# Designing a helical minibinder against a Rhizobium radiobacter protein

A phenylalanine flanked by prolines marks the binding site on our target, a nucleotide-diphospho-sugar transferase domain-containing protein from Rhizobium radiobacter. The 90-residue binder lays two helices over this loop and its surroundings. All complexes here are computer models, and all binding outcomes are predictions drawn from them.

Target sequence: MLWLDTDAVVHDLSVPVTRFFVGEEVFIYASDNPYWRSPFNAGVFICKGILALELMLEWAALYRPDQWEKHGEQWRCRDARWAGPAYEQGSFVINILPKYSQSVLFKQLPWQVLQSPFPLDNSFTLHFAERFKANIGVYCAAFPQTRLAREE

Starting binder: SEEEIEEIEEYRAEFLELILIALRWFRRVVRRFRRRIRRARRSSSSSSSRRIRRIRRRLRRFKEQFSEFMAELLEAYFEIQEELEELEEQ

Folding the sequences together gives this model.
């Protein structure tokens, strides 16, 4: 399974997702691009099998509804820390990664592969998070067919 | 600590790589828009003037957005350098 946030895209359609599983890996992720200083970004990850399902259930169980309030039509976190322990990314980094970071079941790829906000030669997916979202339209105009080249 | 300094130096190097990649991306986009303008000029159709103006507006918006974005990247880069200098003085 390949998970993509709405501001992430597949850049290299020639690469099958199964190519990333060369051993016992069940969960494949990448560090964030250097702007955010994080060992994980939840916008893109690749996973398989029953162990990955169990992992995602453990991650979902970390959700704390008492940390979220509705302000008009938007939800806000009482813990205002960016990507902090109440956010899905922060909860993963604090509670999940320490358990599994040395495991053969987890594989961290370079940010350039999954989380780059700009297309690179080794980019499989791109993630236009936050201030990079303006790049989506420019990217689509600049790369209309080269990386969507099923017919090329 | 020595370990903290080394970690921040590595982070600074990765951040600099991000800045260089962003600059390369800027050049590629500008070059592609300029190519599109040249092709539109060769067309000599009655609609080519409107097409060229549209492409130029998009390029101008991109340059403005990129300038603001680069300022944010440079500001963040200098914050990393300040953090490193503070640790090296301890």
């Amino acid at each position: 399974m390949l998970w993509l946030d709405t501001d992430a895209v597949v850049h290299d359609l020639s690469v099958p997702v199964t190519r990333f599983f060369v051993g016992e890996e069940v969960f494949i992720y990448a560090s964030d691009n250097p702007y955010w200083r994080s060992p994980f970004n939840a916008g893109v990850f690749i996973c398989k099998g029953i162990l990955a399902l169990e992992l995602m259930l453990e991650w979902a169980a970390l959700y704390r509804p008492d940390q979220w309030e509705k302000h008009g039509e938007q939800w806000r976190c009482r813990d205002a820390r960016w990507a902090g322990p109440a956010y899905e990314q922060g909860s993963f980094v604090i509670n999940i990664l320490p358990k599994y970071s040395q495991s053969v079941l987890f594989k961290q790829l370079p940010w350039q592969v999954l989380q780059s906000p700009f297309p690179l030669d080794n980019s499989f997916t791109l993630h236009f998070a936050e201030r990079f979202k303006a790049n989506i339209g420019v990217y689509c105009a600049a790369f209309p067919q080269t990386r969507l080249a099923r017919e090329e | 600590s020595e370990e903290e300094i080394e970690e921040i130096e590595e982070y600074r190097a990765e951040f600099l790589e991000l800045i260089l990649i962003a600059l390369r991306w800027f050049r590629r986009v500008v070059r592609r828009f300029r190519r599109r303008i040249r092709r539109a000029r060769r067309s000599s159709s009655s609609s080519s003037s409107r097409r060229i103006r549209r492409i130029r507006r998009r390029l101008r918006r991109f340059k403005e957005q990129f300038s603001e974005f680069m300022a944010e990247l440079l500001e963040a880069y200098f914050e990393i350098q300040e953090e490193l200098e503070e640790l090296e003085e301890q």

Each variant is compared with the parent sequence, the best design up to that point. Mutations are always in the binder and come in pairs, so their individual effects usually remain uncertain.

## 1. Y11M and E72Q

On the first helix, Y11 hydrogen-bonds to the backbone of target P34 and rests against P34 and R37. On the second, E72 forms a salt bridge with target R131. Predicted affinity decreases, and the variant has no reliable placement. Methionine cannot donate the hydrogen bond and glutamine lacks the charge, so either loss could be responsible.

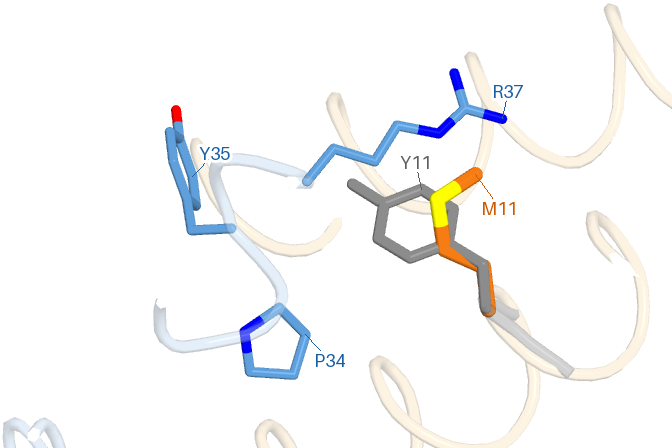
Y11M overlaid on the parent's pose near target P34, Y35 and R37, with the old side chain gray, the new one orange and target residues blue. Throughout, dashed lines are the polar contacts of just the one model drawn; a bond that most other predictions lack is treated as absent in the text.

## 2. A22I and R32F

A22 lies against target F118, the phenylalanine between the prolines. R32 hydrogen-bonds to the backbone of target A142 and touches A142 and F143. The pair is predicted to diminish binding, leaving the pose uncertain. Branched isoleucine may crowd F118, while phenylalanine gives up the hydrogen bond.

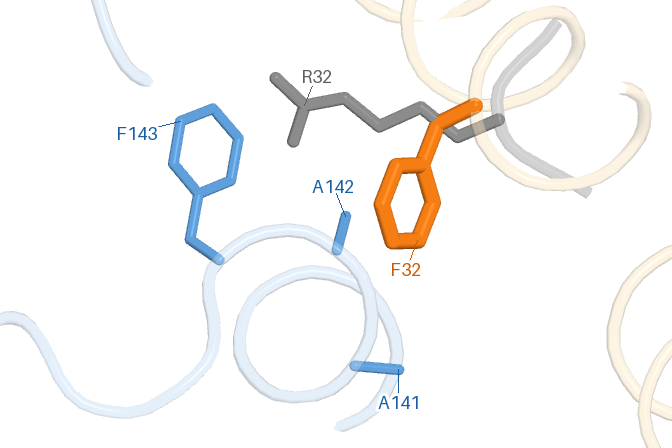
R32F beside target A141, A142 and F143.

## 3. A22F and W25Y

Both binder positions touch target F118, and W25 also covers P119, V138, Y139 and F143. Predicted affinity falls, with no dependable model of the complex. A ring may be too bulky at position 22, or tyrosine's hydroxyl may suit this largely nonpolar patch poorly.

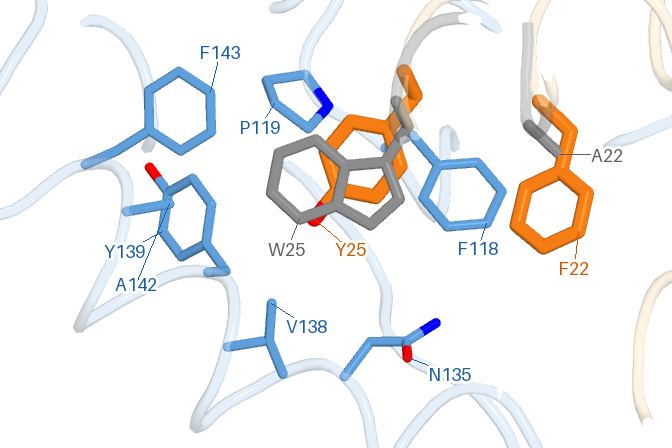
W25Y and A22F among target F118, P119, V138, Y139 and F143.

## 4. E14V and R32F

E14 leans on target P34, and R32 again starts from its hydrogen bond to target A142. Predicted affinity is essentially unchanged, and the parent stays. V14 still meets P34, while F32 settles against A141 and A142 without the hydrogen bond. R32F is thus tolerable here, which casts suspicion on A22I in variant 2.

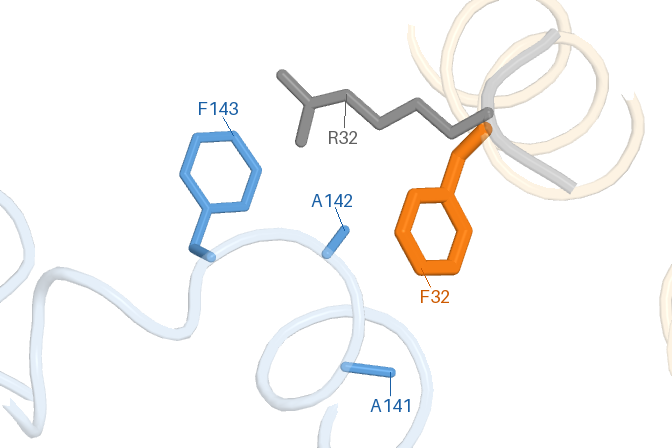
R32F next to target A141, A142 and F143.

## 5. L18G and A22D

L18 nestles among target P34, Y35, W111, P117 and F118, with A22 one turn along, also on F118. Predicted affinity decreases sharply, and no convincing pose emerges. Both mutations are plausible causes: glycine removes the side chain and tends to destabilize helices, and aspartate sets a charge against an aromatic ring.

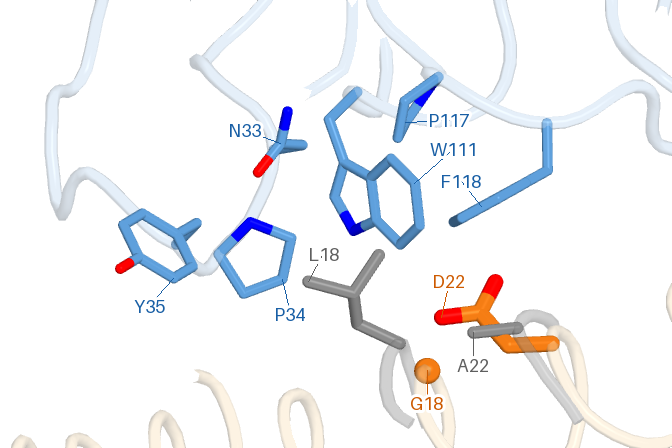
L18G and A22D overlaid on the parent's pose, near target P34, Y35, W111, P117 and F118.

## 6. I8Y and L18Q

I8 only grazes target R37, whereas L18 occupies the cluster of target prolines and aromatics. The variant is predicted to diminish binding and cannot be placed with confidence. Polar glutamine in that hydrophobic hollow seems a likelier cause than the peripheral tyrosine.

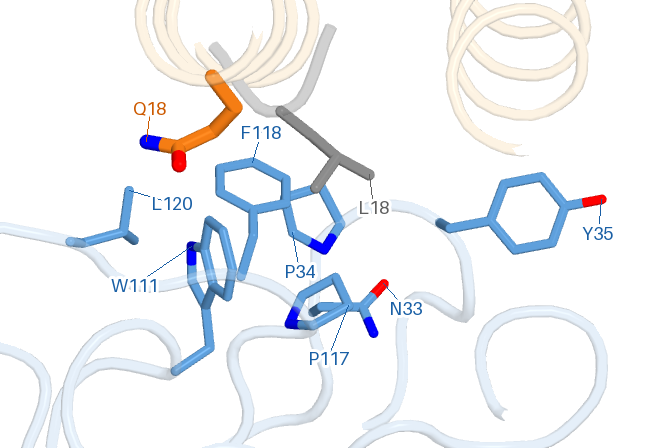
L18Q surrounded by target P34, Y35, W111, P117 and F118.

## 7. Y11W and R58M

Y11 hydrogen-bonds to target P34 and touches R37, while R58, on the second helix, just reaches target A141. Predicted affinity increases, and both mutations enter the parent sequence.

W11 keeps the backbone hydrogen bond and lies against R37, where its broad ring may suit the flat end of the arginine. M58 still only brushes A141. Elsewhere, binder R28 gains a hydrogen bond to the backbone of target P119, although binder F15 loses contact with P34 and binder E83 loses its salt bridge to R37.

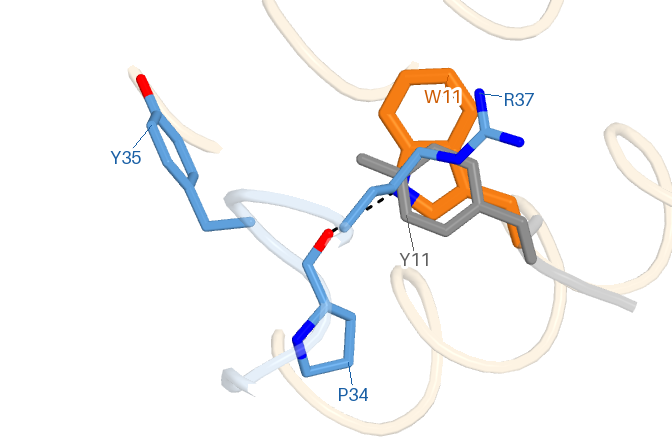
Y11W beside target P34, Y35 and R37.

## 8. E14D and W25F

E14 rests on target P34, and in this parent W25 contacts target F118, P119, Y139 and F143. The mutations are predicted to boost binding greatly, and both are carried forward.

D14 stays on P34. F25 retains the tryptophan's partners and also reaches N135 and V138, while binder V29 and F33 pick up target A142. The smaller ring may let the helix seat more snugly, though a contribution from D14 cannot be excluded.

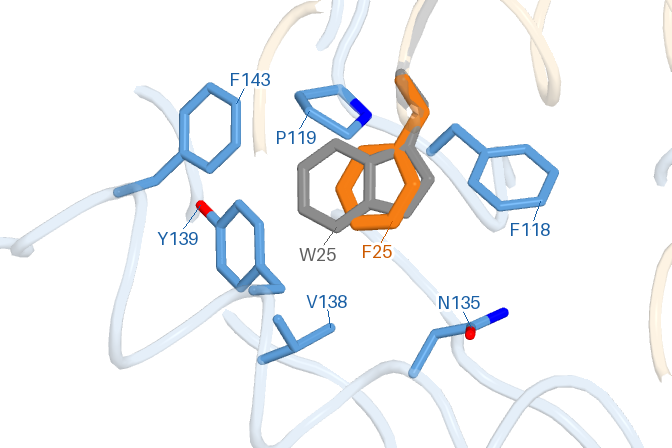
W25F among target F118, P119, N135, V138, Y139 and F143.

## 9. F15Q and F25A

F15 sits on target P34 and Y35, and F25 fills the space between the target's F118 loop and V138 helix. Predicted affinity drops steeply, and the binder's position becomes uncertain. Both patches lose an aromatic ring, probably leaving a cavity at position 25 and a poorly matched amide at 15.

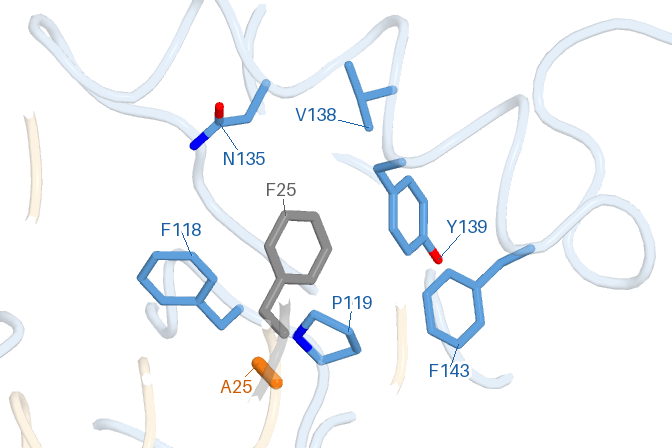
F25A near target F118, P119, V138, Y139 and F143.

## 10. I8L and V29A

I8 is in marginal contact with target R37, and V29 presses on target V138 and A142. Predicted affinity goes down. L8 remains marginal, but A29 scarcely reaches either partner, and binder R28 loses its hydrogen bond to P119. Alanine is probably too short to fill this gap.

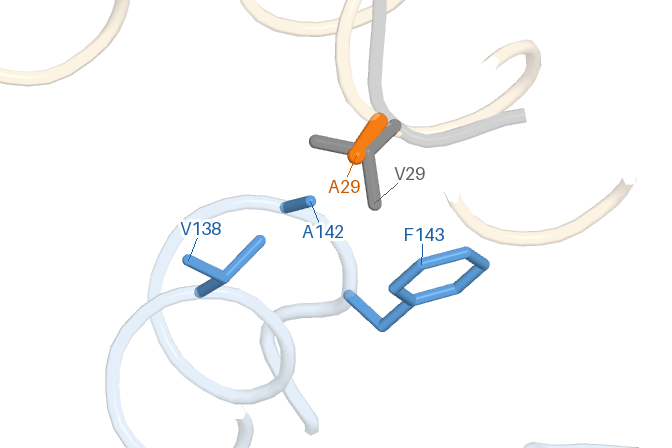
V29A facing target V138, A142 and F143.

## 11. W11L and R24I

W11 hydrogen-bonds to target P34, and R24 forms a salt bridge with target D121. A large decrease in affinity is predicted.

L11 touches P34 and R37 but offers no hydrogen bond, and I24 has no lasting partner. The binder also loses contacts from L18 to Y35, R28 to P119 and F69 to R131. New ones from E17 to Q112, L18 to W111 and E83 to R37 apparently cannot make up for the missing polar anchors.

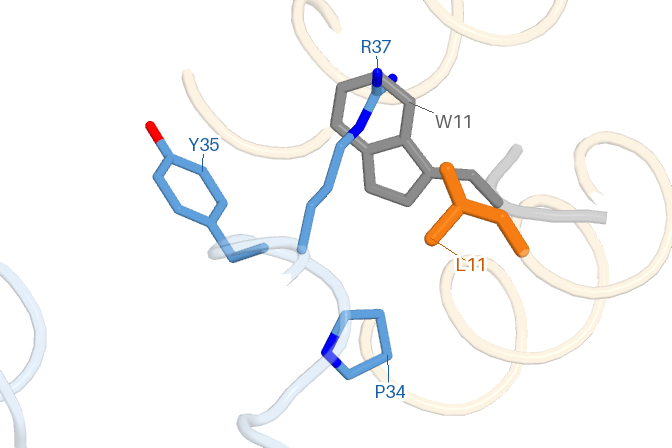
W11L beside target P34, Y35 and R37.

## 12. I8P and E72D

I8 skims target R37, and E72 pairs with target R131. This combination is predicted to diminish binding. P8 still skims R37 and D72 keeps the salt bridge, so the contacts do not explain the result. Proline may disturb the first helix.

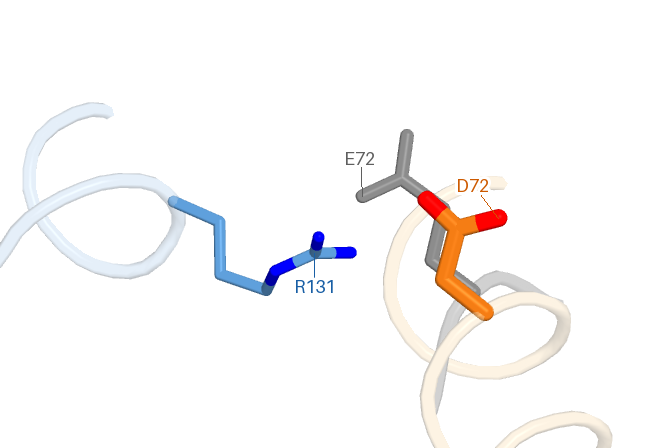
E72D opposite target R131.

## 13. F25L and A76L

F25 occupies the patch around target F118 and Y139, while A76, on the second helix, touches target Y35. Predicted affinity decreases markedly, without a trustworthy pose. Leucine may fill the aromatic patch less well than a flat ring, and may be too large at position 76.

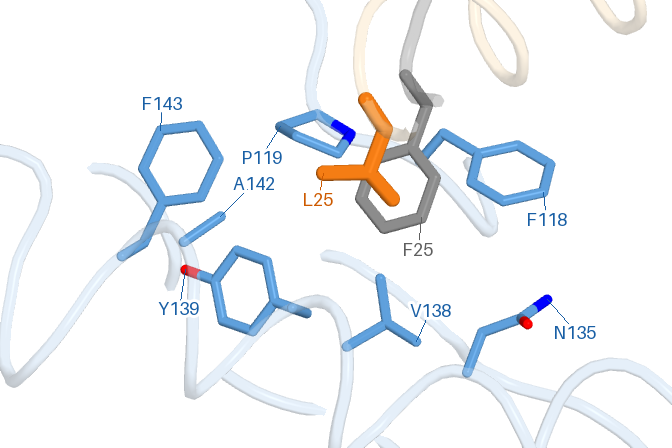
F25L among target F118, P119, V138, Y139 and F143.

## 14. F33Q and R39K

F33 covers target A141 and A142, and R39 touches target E152. The variant is predicted to diminish binding substantially.

Q33 hardly meets the alanines, and K39 makes no consistent contact. Binder R28 and R32 lose their backbone hydrogen bonds, and R32 also leaves F143, although binder E17 gains a hydrogen bond to Q112. Losing nonpolar cover over the alanines may loosen this end of the interface.

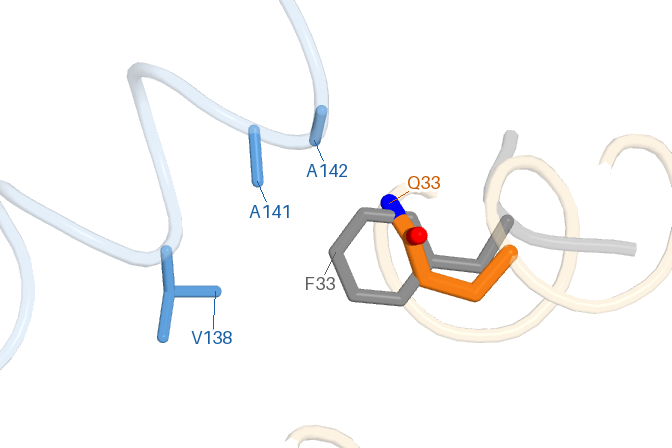
F33Q near target V138, A141 and A142.

## 15. R32K and R36S

R32 and R36 hydrogen-bond to the backbones of target A142 and A141, respectively. Predicted affinity declines. K32 still lies on A142 and F143 but forms no hydrogen bond, S36 has no stable contact, and binder A76 leaves Y35. Since variant 4 tolerates losing the R32 bond, the cost may come from R36 or from losing both.

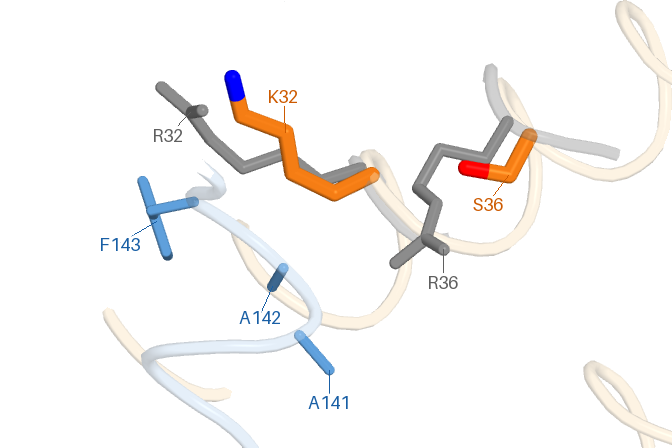
R32K and R36S alongside target A141, A142 and F143.

## 16. F15V and F25L

F15 contacts target P34 and Y35, and F25 spans the patch from target F118 to F143. Predicted affinity is much lower, and no reliable pose is found. A second large decrease involving F25L suggests that hydrophobicity alone is insufficient there, though valine may also cover P34 and Y35 poorly.

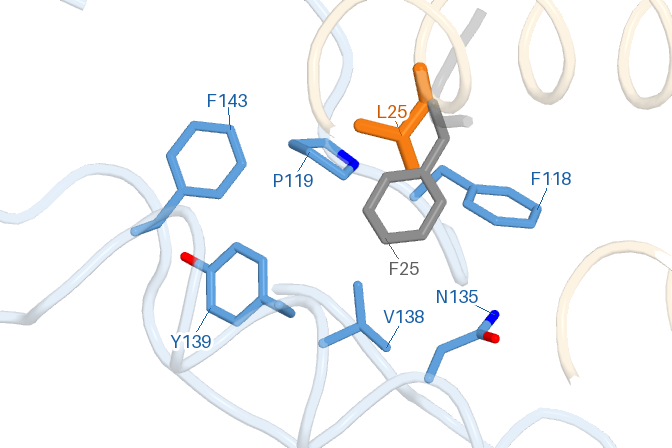
F25L near target F118, P119, N135, V138, Y139 and F143.

## 17. D14I and F62Y

D14 touches target P34, and F62, on the second helix, rests on target V138. Predicted affinity decreases strongly, and the binding mode is unresolved. Position 14 accepts the similar valine in variant 4, so the added hydroxyl near nonpolar V138 is the more likely, though unproven, cause.

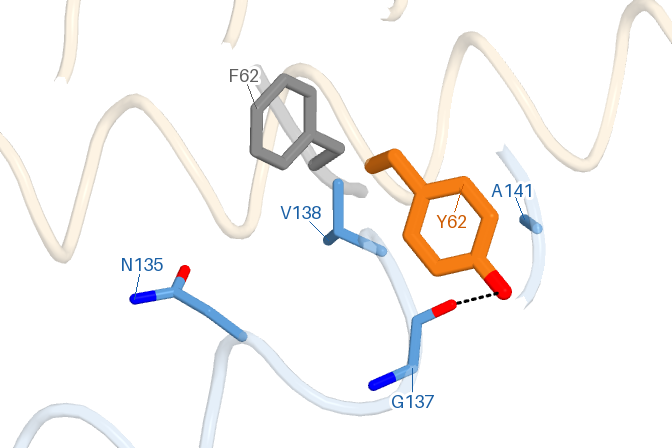
F62Y beside target N135, G137, V138 and A141.

## 18. F33L and F69M

F33 lies over target A141 and A142, while F69, on the second helix, contacts target F118, R131 and F132. The pair is predicted to boost binding, and both mutations are kept.

L33 preserves the alanine contacts, and M69 holds F118 and F132 while leaving R131. Binder E17 gains a hydrogen bond to Q112, L18 reaches W111, and M58 meets V138. These more flexible nonpolar side chains may let both helices settle more closely.

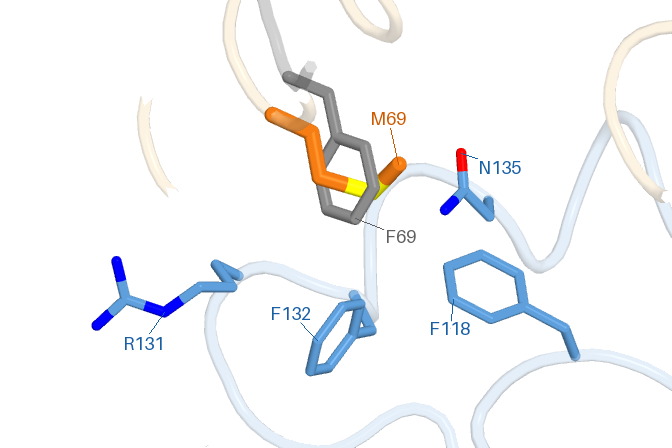
F69M among target F118, R131, F132 and N135.

## What the target wants

Variant 18 is the best design, carrying Y11W, E14D, W25F, F33L, R58M and F69M. Its modeled interface is confident, and its predicted affinity is far above the starting binder's.

Final binder: SEEEIEEIEEWRADFLELILIALRFFRRVVRRLRRRIRRARRSSSSSSSRRIRRIRRMLRRFKEQFSEMMAELLEAYFEIQEELEELEEQ

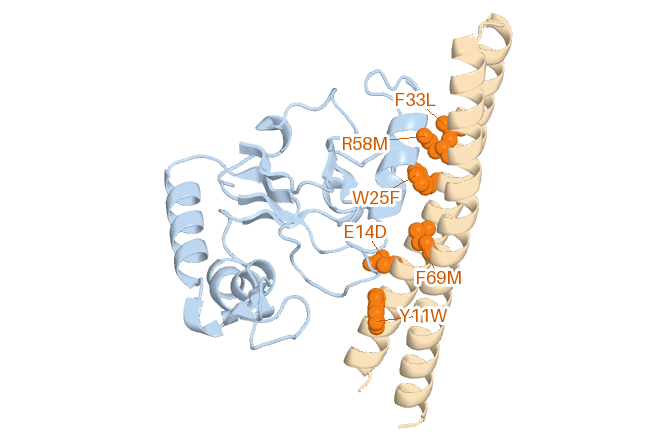
The final complex, with the target pale blue, the binder pale orange and side chains that differ from the start as orange spheres.

The predictions favor a nonpolar core around target F118, built from binder L18, I21, a small A22, F25 and M69. Phenylalanine is the preferred residue tried at position 25, and another at 15 suits target P34 and Y35. Along the target's V138 to A142 stretch, binder V29, L33, M58 and F62 supply hydrophobic cover, with no ring needed at 33.

At the rim, the models favor an aromatic hydrogen-bond donor at binder position 11, arginines at 28, 32 and 36 that reach the target backbone, and an acid at 72 for target R131. Binder R24 and R39 are also worth retaining, while positions 14 and 32 allow some variation.

With the caveat that mutations come in pairs, the predictions argue against polar groups at binder positions 15, 18, 33 and 62, bulk or charge at 22, nonaromatic side chains at 11 and 25, alanine at 29, and proline or glycine within the first helix.